# Reading a minibinder interface on a peptidase C39-like protein

The target is a bacterial peptidase C39-like domain-containing protein. The site is a stretch of strands bordered by helices and loops, where aromatic and aliphatic side chains lie among charged ones. A 67-residue minibinder meets it with its third and fourth helices.

Target sequence: MKPKISFSRVKQLTGSYCGPAVMQMLASSLGVSVYQETLVDACEARKTVMKEGISLIDLAKGLRKLNPDLIVWAKMDSKIEDIKEMLDFGYPVAVDWQGIFTEDEYGDEIWNRSDKLVSWWGKQMGEPVSVGEQGHYCIAVEINTNKGYLRFADPYGHYAGKDRFVALWEFEERWWDDRIDKDEKGKKKYVLENRLMFVVTKKGDKTPKKLGMVEV

Starting binder sequence: MTALRRFVERHGLDVDADELRARIERADGIRDQDERRRLRVAVRDDLLELFGGNPYLVSEAMRAYRA

Modelled complex:
């Protein structure tokens, strides 16, 4: 019998707060309270969050400052089966992907298209209907390979509080992101975060490590 | 004149818009997802350098490419 996955669904406070919201939800699965604004400050991201969001590395640093008993585990180049395995052990699994958004509830210029839907935002801004690259964090709570879907707790706007369904093939197509980093000379560069998944545990829980995840 | 050519002209960029378009199109045409993603990121990284480290201009250029 699979362990039940339970956590508080929350809405991200504003358009670039998917990271803080996902960490709030992951911490709640462990019975730990984390407030999104406090986490942004702990990440030292106040000046940049509205433009760049917050990387997983910075989210993990901020989370450790707030509660050193919480450990973030990550895996890149993951497969759908990796998510299923963690879910089967009872861990909600966050992912970093190119999100699908049908409307902008926060005033940000976020444009997405599903193959079945033409986004009016894309048409208004002159974007091709197949365009919509926007990094986003969601929590996977179910994978159903027979029906071909993934179920998310998505903290974005009107999706928040009621899990959403995404076709597995579309998620796999979108399962990548990048982040801005600096090289050894201090020059900014993009770094690919390919098929990234992450979980949060209390200190001493080594199940993620046994399943191939590394501490962030 | 394409949106990408207008973008290049508007910002006074020292780059051939048709060559930039061809490079992005080659990356998008790669069948292997991991290779395509790496090449797409490499194009964005080159644009980042061209724009003096300004990622918002990189996003605007990619949007113009897709228009």
């Amino acid at each position: 019998m699979k362990p039940k996955i339970s956590f508080s669904r929350v809405k991200q406070l504003t358009g670039s707060y998917c990271g803080p919201a996902v960490m709030q939800m992951l911490a709640s699965s462990l019975g730990v309270s984390v407030y999104q604004e406090t986490l942004v400050d702990a990440c030292e991201a106040r000046k940049t969050v509205m433009k760049e969001g917050i990387s997983l590395i910075d989210l993990a640093k901020g989370l450790r400052k707030l509660n050193p008993d919480l450990i973030v585990w990550a895996k890149m180049d993951s497969k759908i089966e990796d998510i299923k395995e963690m879910l089967d052990f009872g861990y909600p699994v966050a992912v970093d992907w190119q999100g699908i958004f049908t409307e902008d509830e926060y005033g940000d210029e976020i444009w997405n298209r599903s193959d079945k839907l033409v986004s009016w935002w894309g048409k208004q801004m002159g974007e091709p209907v197949s365009v919509g690259e926007q990094g986003h964090y969601c929590i996977a709570v179910e994978i159903n390979t027979n029906k071909g879907y993934l179920r998310f707790a998505d903290p974005y706007g009107h999706y928040a509080g009621k899990d959403r369904f995404v076709a597995l093939w579309e998620f796999e197509e979108r399962w990548w992101d990048d982040r801005i980093d600096k090289d050894e000379k201090g020059k900014k560069k993009y770094v690919l975060e390919n098929r990234l998944m992450f979980v949060v545990t209390k200190k001493g829980d080594k199940t993620p490590k046994k399943l191939g995840m590394v501490e962030v | 004149m394409t949106a990408l050519r207008r973008f290049v002209e508007r910002h006074g960029l020292d780059v051939d818009a048709d060559e930039l378009r061809a490079r992005i199109e080659r990356a998008d045409g790669i069948r292997d997802q991991d290779e395509r993603r790496r090449l797409r990121v490499a194009v964005r990284d080159d644009l980042l350098e061209l724009f003096g480290g300004n990622p918002y201009l990189v996003s605007e250029a990619m949007r113009a490419y897709r228009a």

Every structure and outcome here comes from prediction, and no affinity has been measured. Each mutant is built on and compared with the template, meaning the best design so far.

## 1. V58L

Q: Binder V58, in helix 4, rests against target Y190. What does V58L do?

A: The modelled interaction gets much weaker. Valine fits against the tyrosine ring, whereas the leucine mutant cannot be placed reliably on the target. Both residues are hydrophobic, so the likely trouble is leucine's longer reach in a tight space. The template keeps V58.

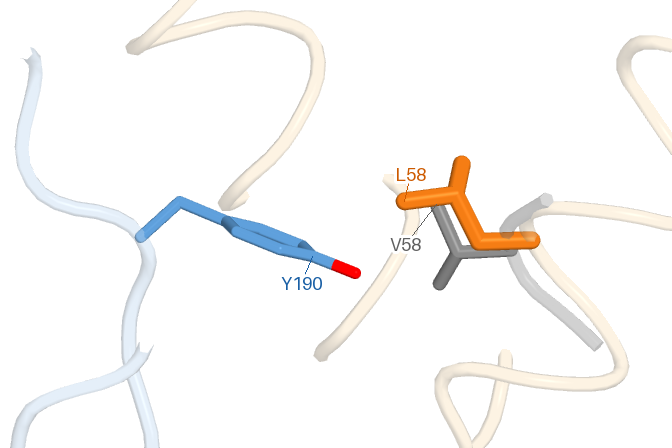
V58L laid onto the earlier design's pose beside target Y190, with the old side chain gray, the new one orange and the target blue. Only one of the repeated predictions is pictured each time, with dashes for its possible hydrogen bonds; the text counts only contacts that most of the models share.

## 2. D45N

Q: Binder D45, in helix 3, lies along a target strand. What follows from D45N?

A: By the model, this mutant is far more likely to bind. Aspartate touches target K189 and hydrogen-bonds to the backbone of target Y190. Asparagine keeps both contacts and also settles against Y190 as the pose shifts. A neutral amide is probably easier to bury than a carboxylate, and it can donate hydrogen bonds as well as accept them. D45N is carried forward.

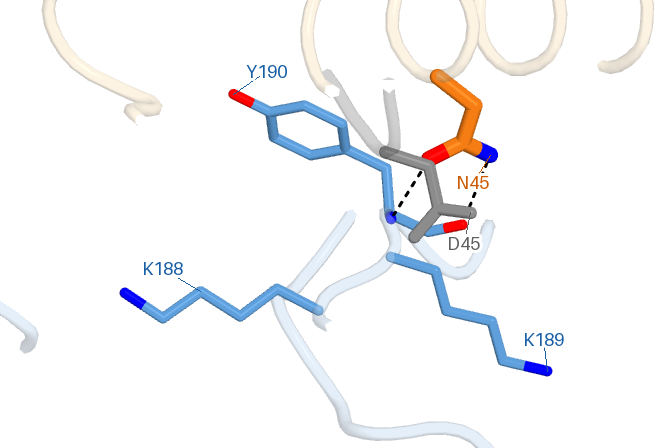
D45N with target K188, K189 and Y190.

## 3. V58M

Q: How does V58M, which puts a flexible side chain in helix 4, compare with the template?

A: The predicted interaction weakens. Methionine still meets target Y190, as valine does, but the pose shifts and binder P55 picks up target K188. Taken with leucine, this suggests that the position suits a compact side chain. V58 stays.

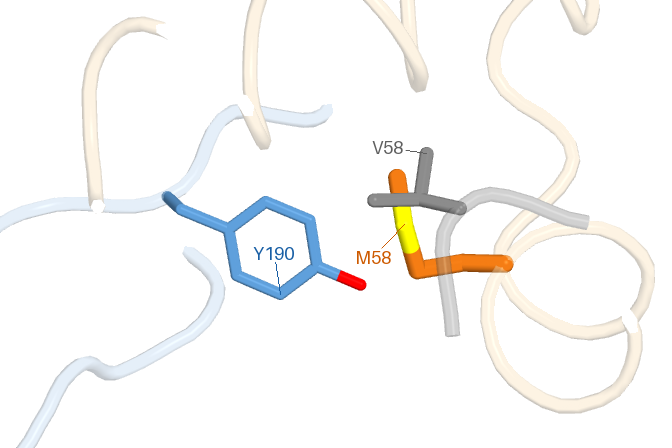
V58M beside target Y190.

## 4. R36F

Q: What happens when R36F trades a positive charge in helix 3 for an aromatic ring?

A: Binding becomes far less likely in the model. Binder R36 forms a salt bridge with target E173, and with phenylalanine no dependable arrangement of the complex emerges. The ring cannot pair with a carboxylate, which plausibly accounts for the loss. R36 is retained.

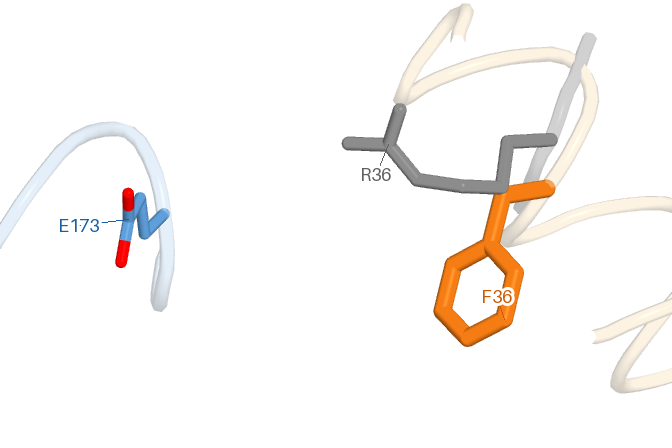
R36F beside target E173.

## 5. N45V

Q: N45V replaces the amide in helix 3 with a small hydrophobic group. How does it fare?

A: The computed interaction is much weaker. Asparagine lies against target K189 and Y190 and hydrogen-bonds to the Y190 backbone, while the valine mutant has no trustworthy pose. Valine's side chain cannot make that bond, so it may leave a backbone group without a partner. The template keeps N45.

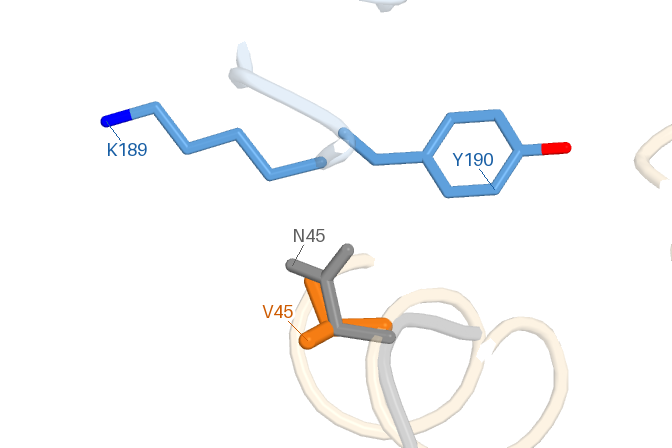
N45V with target K189 and Y190.

## 6. Y56E

Q: What comes of Y56E, which swaps a ring in helix 4 for an acid?

A: The modelled interaction gets stronger. Binder Y56 touches target K51 in the starting design, but it has no consistent partner in the current template. Glutamate only grazes K51, yet opposite charges attract without close packing, and the chance of a salt bridge may explain the gain. Y56E joins the template.

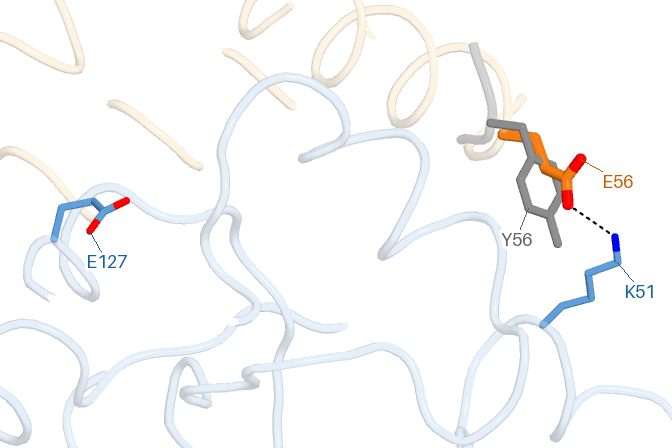
Y56E with target K51 and E127.

## 7. L48V

Q: L48V shortens a hydrophobic side chain in helix 3. What is the effect?

A: The model makes this mutant much less likely to bind. Leucine spans target K188 and Y190, while valine reaches only Y190. The extra length probably serves to cover the hydrocarbon part of the lysine, and valine is also generally less comfortable in a helix. L48 remains.

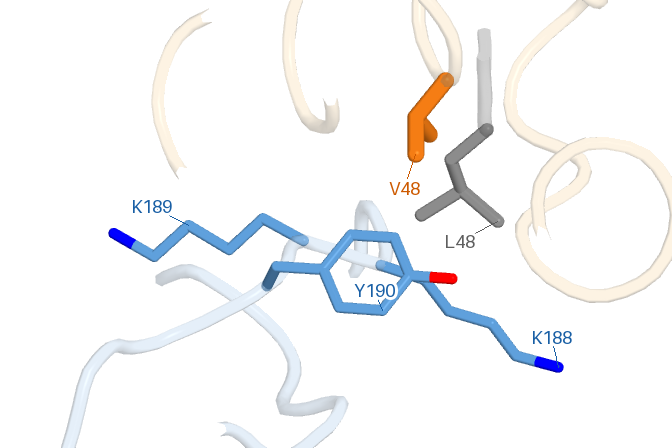
L48V with target K188, K189 and Y190.

## 8. R37N

Q: Binder R37, in helix 3, reaches across the site. Where does R37N leave the design?

A: It is more likely to bind, by the model. Arginine hydrogen-bonds to the backbone of target E172 and E173, but it also brings its positive charge close to target R195. Asparagine gives up those backbone bonds while keeping the packing against target W176 and L192 and the hydrogen bond to target N194.

Its neighbours adjust too. Binder Q33 moves its hydrogen bond from target E173 to the E172 backbone, binder R40 gains a salt bridge with E173, and binder V41 reaches target V191. Relief of charge repulsion is a reasonable explanation, perhaps helped by these rearrangements. The template now carries D45N, Y56E and R37N.

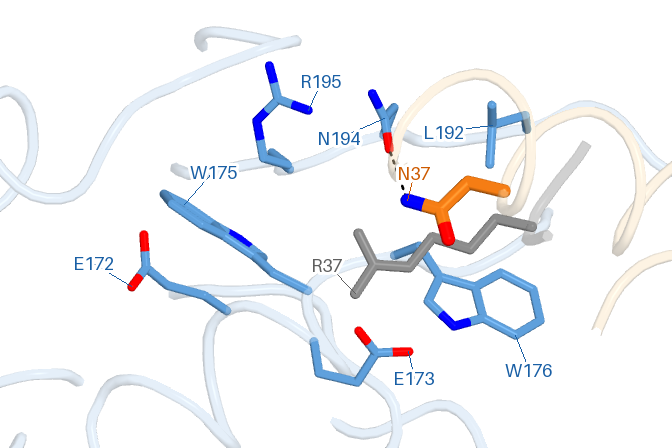
R37N among target E172, E173, W176, L192, N194 and R195.

## 9. V41M

Q: Binder V41, in helix 3, sits amid target W176, Y190, V191 and L192. What does V41M change?

A: Predicted binding stays about the same. Methionine keeps W176, V191 and L192 but exchanges Y190 for target D178, and binder R40 loses its salt bridge to target E173. The patch seems to accept a longer hydrophobic chain without rewarding it. V41 stays.

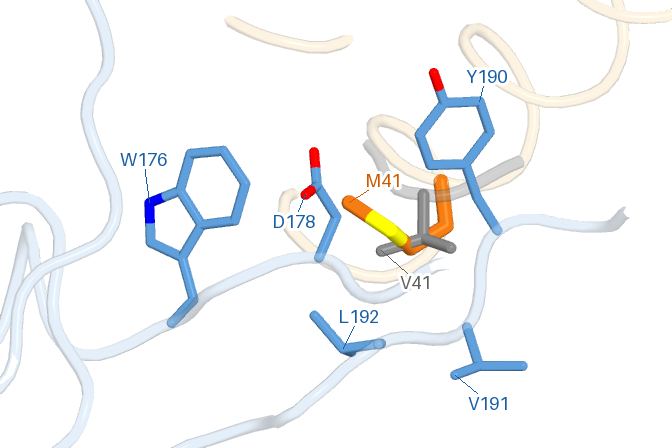
V41M with target W176, D178, Y190, V191 and L192.

## 10. N54D

Q: N54D adds a negative charge to a binder loop. How does the interaction respond?

A: Its modelled strength is essentially unchanged. Neither side chain holds a contact with the target, which fits the result. The salt bridge between binder R40 and target E173 disappears again, at no evident cost. The mutation is not kept.

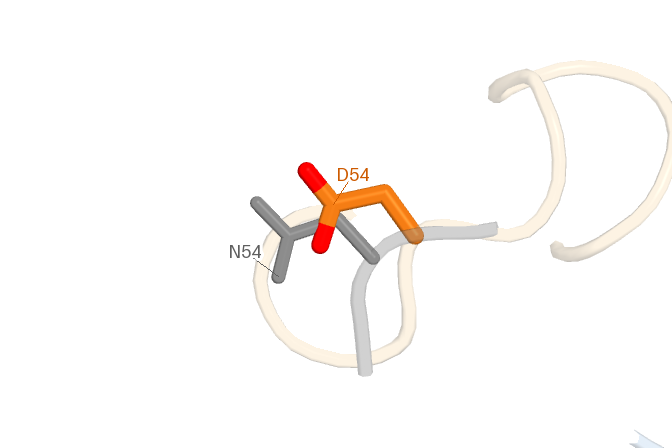
N54D, with no target residue close enough to be drawn.

## 11. V41R

Q: What if V41R places an arginine in helix 3, within reach of target D178?

A: The modelled interaction weakens sharply. Arginine does form a salt bridge with D178, and it keeps valine's contacts with target W176, Y190 and L192, though not V191. Elsewhere, binder R40 loses target E173 and W176, and binder E56 loses a salt bridge with target K51, while binder N45 and L48 gain contact with target K189.

Since methionine is tolerated here, length alone is an unlikely cause. Pushing a bulky charged group into a hydrophobic patch probably costs more than the new ion pair returns. The template keeps V41.

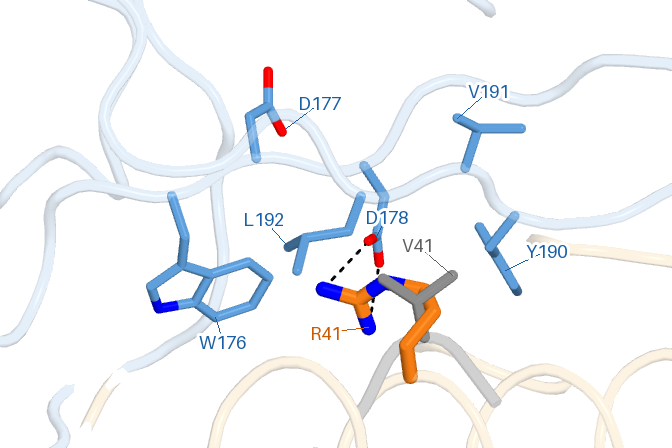
V41R with target W176, D178, Y190, V191 and L192.

## 12. N45I

Q: N45I sets a larger hydrophobic side chain against the target strand. What is the result?

A: This mutant is far less likely to bind, according to the model. Asparagine lies against target Y190 and bonds to its backbone, whereas isoleucine scarcely brushes it. Binder D34 also moves away from the like charge of target D77, but that does not rescue the design. As with valine, the missing hydrogen bond is the likely cause, although branching near the helix backbone may hurt both mutants. N45 is retained.

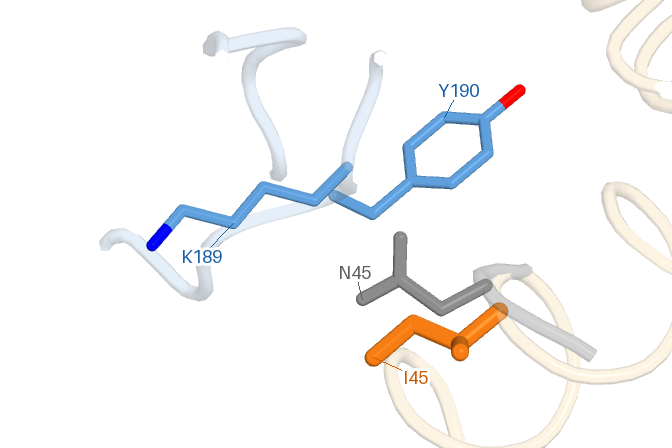
N45I with target K189 and Y190.

## 13. R31A

Q: What does trimming a binder loop arginine with R31A do?

A: The computed interaction holds level. Neither arginine nor alanine has a lasting contact with the target, so there appears to be little to lose. Binder D34 again ends up clear of target D77, without visible benefit. The template is unchanged.

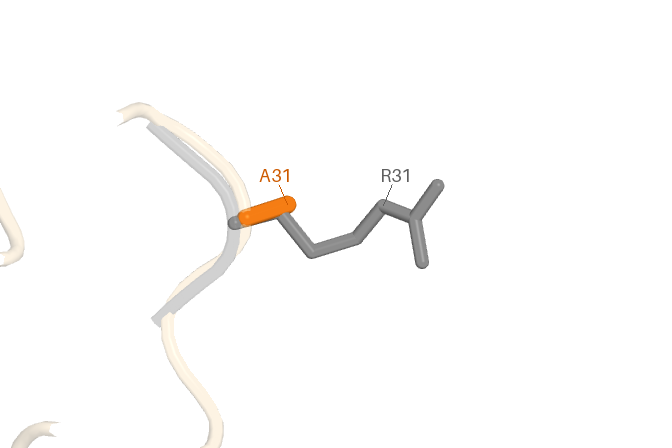
R31A, with no target residue near enough to be shown.

## 14. R44F

Q: Binder R44, in helix 3, faces both acidic and aromatic target residues. How does R44F turn out?

A: By the model, it is about as likely to bind as the template. Arginine forms salt bridges with target E133 and D178 and lies against target W176 and Y190. Phenylalanine loses the bridges but touches W176, D178 and Y190, while binder R38 gains contact with target L192. The new packing may offset the lost charge pairs. R44 stays.

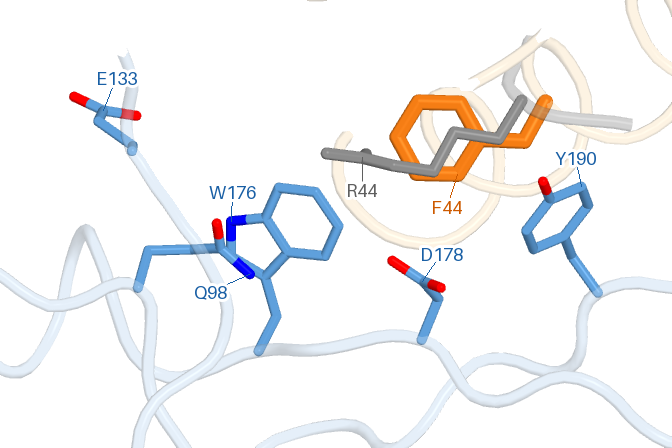
R44F with target Q98, E133, W176, D178 and Y190.

## 15. D34A

Q: D34A removes an acid near the start of helix 3. What follows?

A: Predicted binding hardly moves. Aspartate hydrogen-bonds to target N194 and pairs with target R195, but it also sits near the negative charge of target D77. Alanine has none of these contacts. Binder Q33 gains a hydrogen bond to R195, and binder R40 loses its bridge to target E173. Lost attraction and relieved repulsion may roughly cancel. D34 remains.

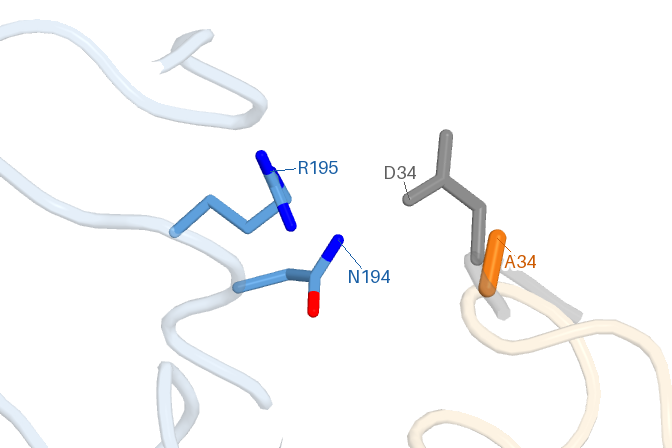
D34A with target N194 and R195.

## 16. R63E

Q: What is the effect of reversing a charge in helix 4 with R63E?

A: The modelled interaction is about as strong as before. Binder R63 touches target W111 in the starting design, but it has no stable partner in this template, and glutamate finds none either. Binder R40 once more lets go of target E173 without apparent penalty. The mutation is not adopted.

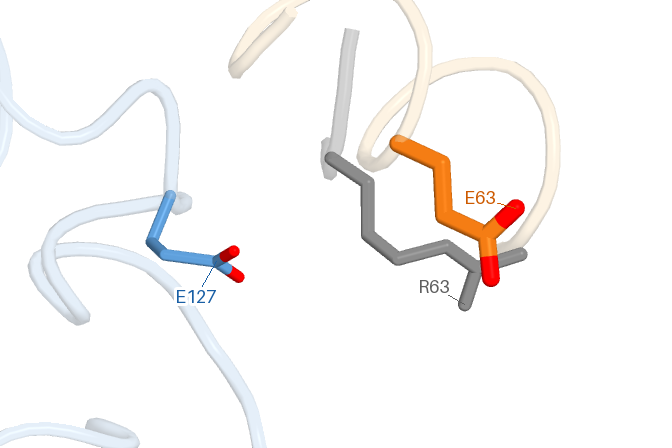
R63E with target E127.

## The best design

The best design combines R37N, D45N and Y56E. By the model it is far more likely to bind than the starting design, and its interface is predicted with confidence.

Final binder sequence: MTALRRFVERHGLDVDADELRARIERADGIRDQDERNRLRVAVRNDLLELFGGNPELVSEAMRAYRA

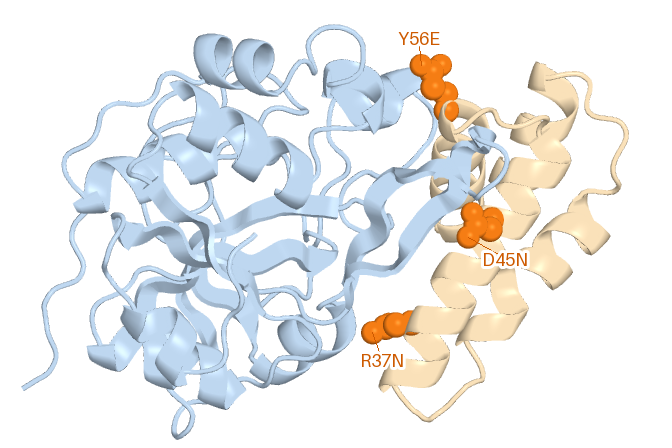
The whole final complex, with the target pale blue, the binder pale orange and the side chains that differ from the start as orange spheres.

## What this target wants from a binder

The predictions favor a helix laid across target W176, Y190 and L192, with closely fitted hydrophobic side chains. Binder position 41 takes valine or methionine, position 48 does better with leucine's reach toward target K188, and position 58 in the neighbouring helix prefers compact valine against Y190.

Around that core, they favor neutral amides at binder position 45, bonded to the backbone of target Y190, and at position 37, bonded to target N194. They also favor complementary charges where binder R36 meets target E173 and binder E56 meets target K51. Other salt bridges seem more dispensable: binder position 44 accepts an aromatic ring, position 34 accepts alanine, and the bridge from binder R40 comes and goes. The mutations tried at binder positions 31, 54 and 63 make little difference.

On the binder, the predictions argue against a longer side chain at 58, a shorter one at 48, branched hydrophobic residues at 45, phenylalanine at 36, and arginine either in the hydrophobic patch at 41 or close to target R195 at 37.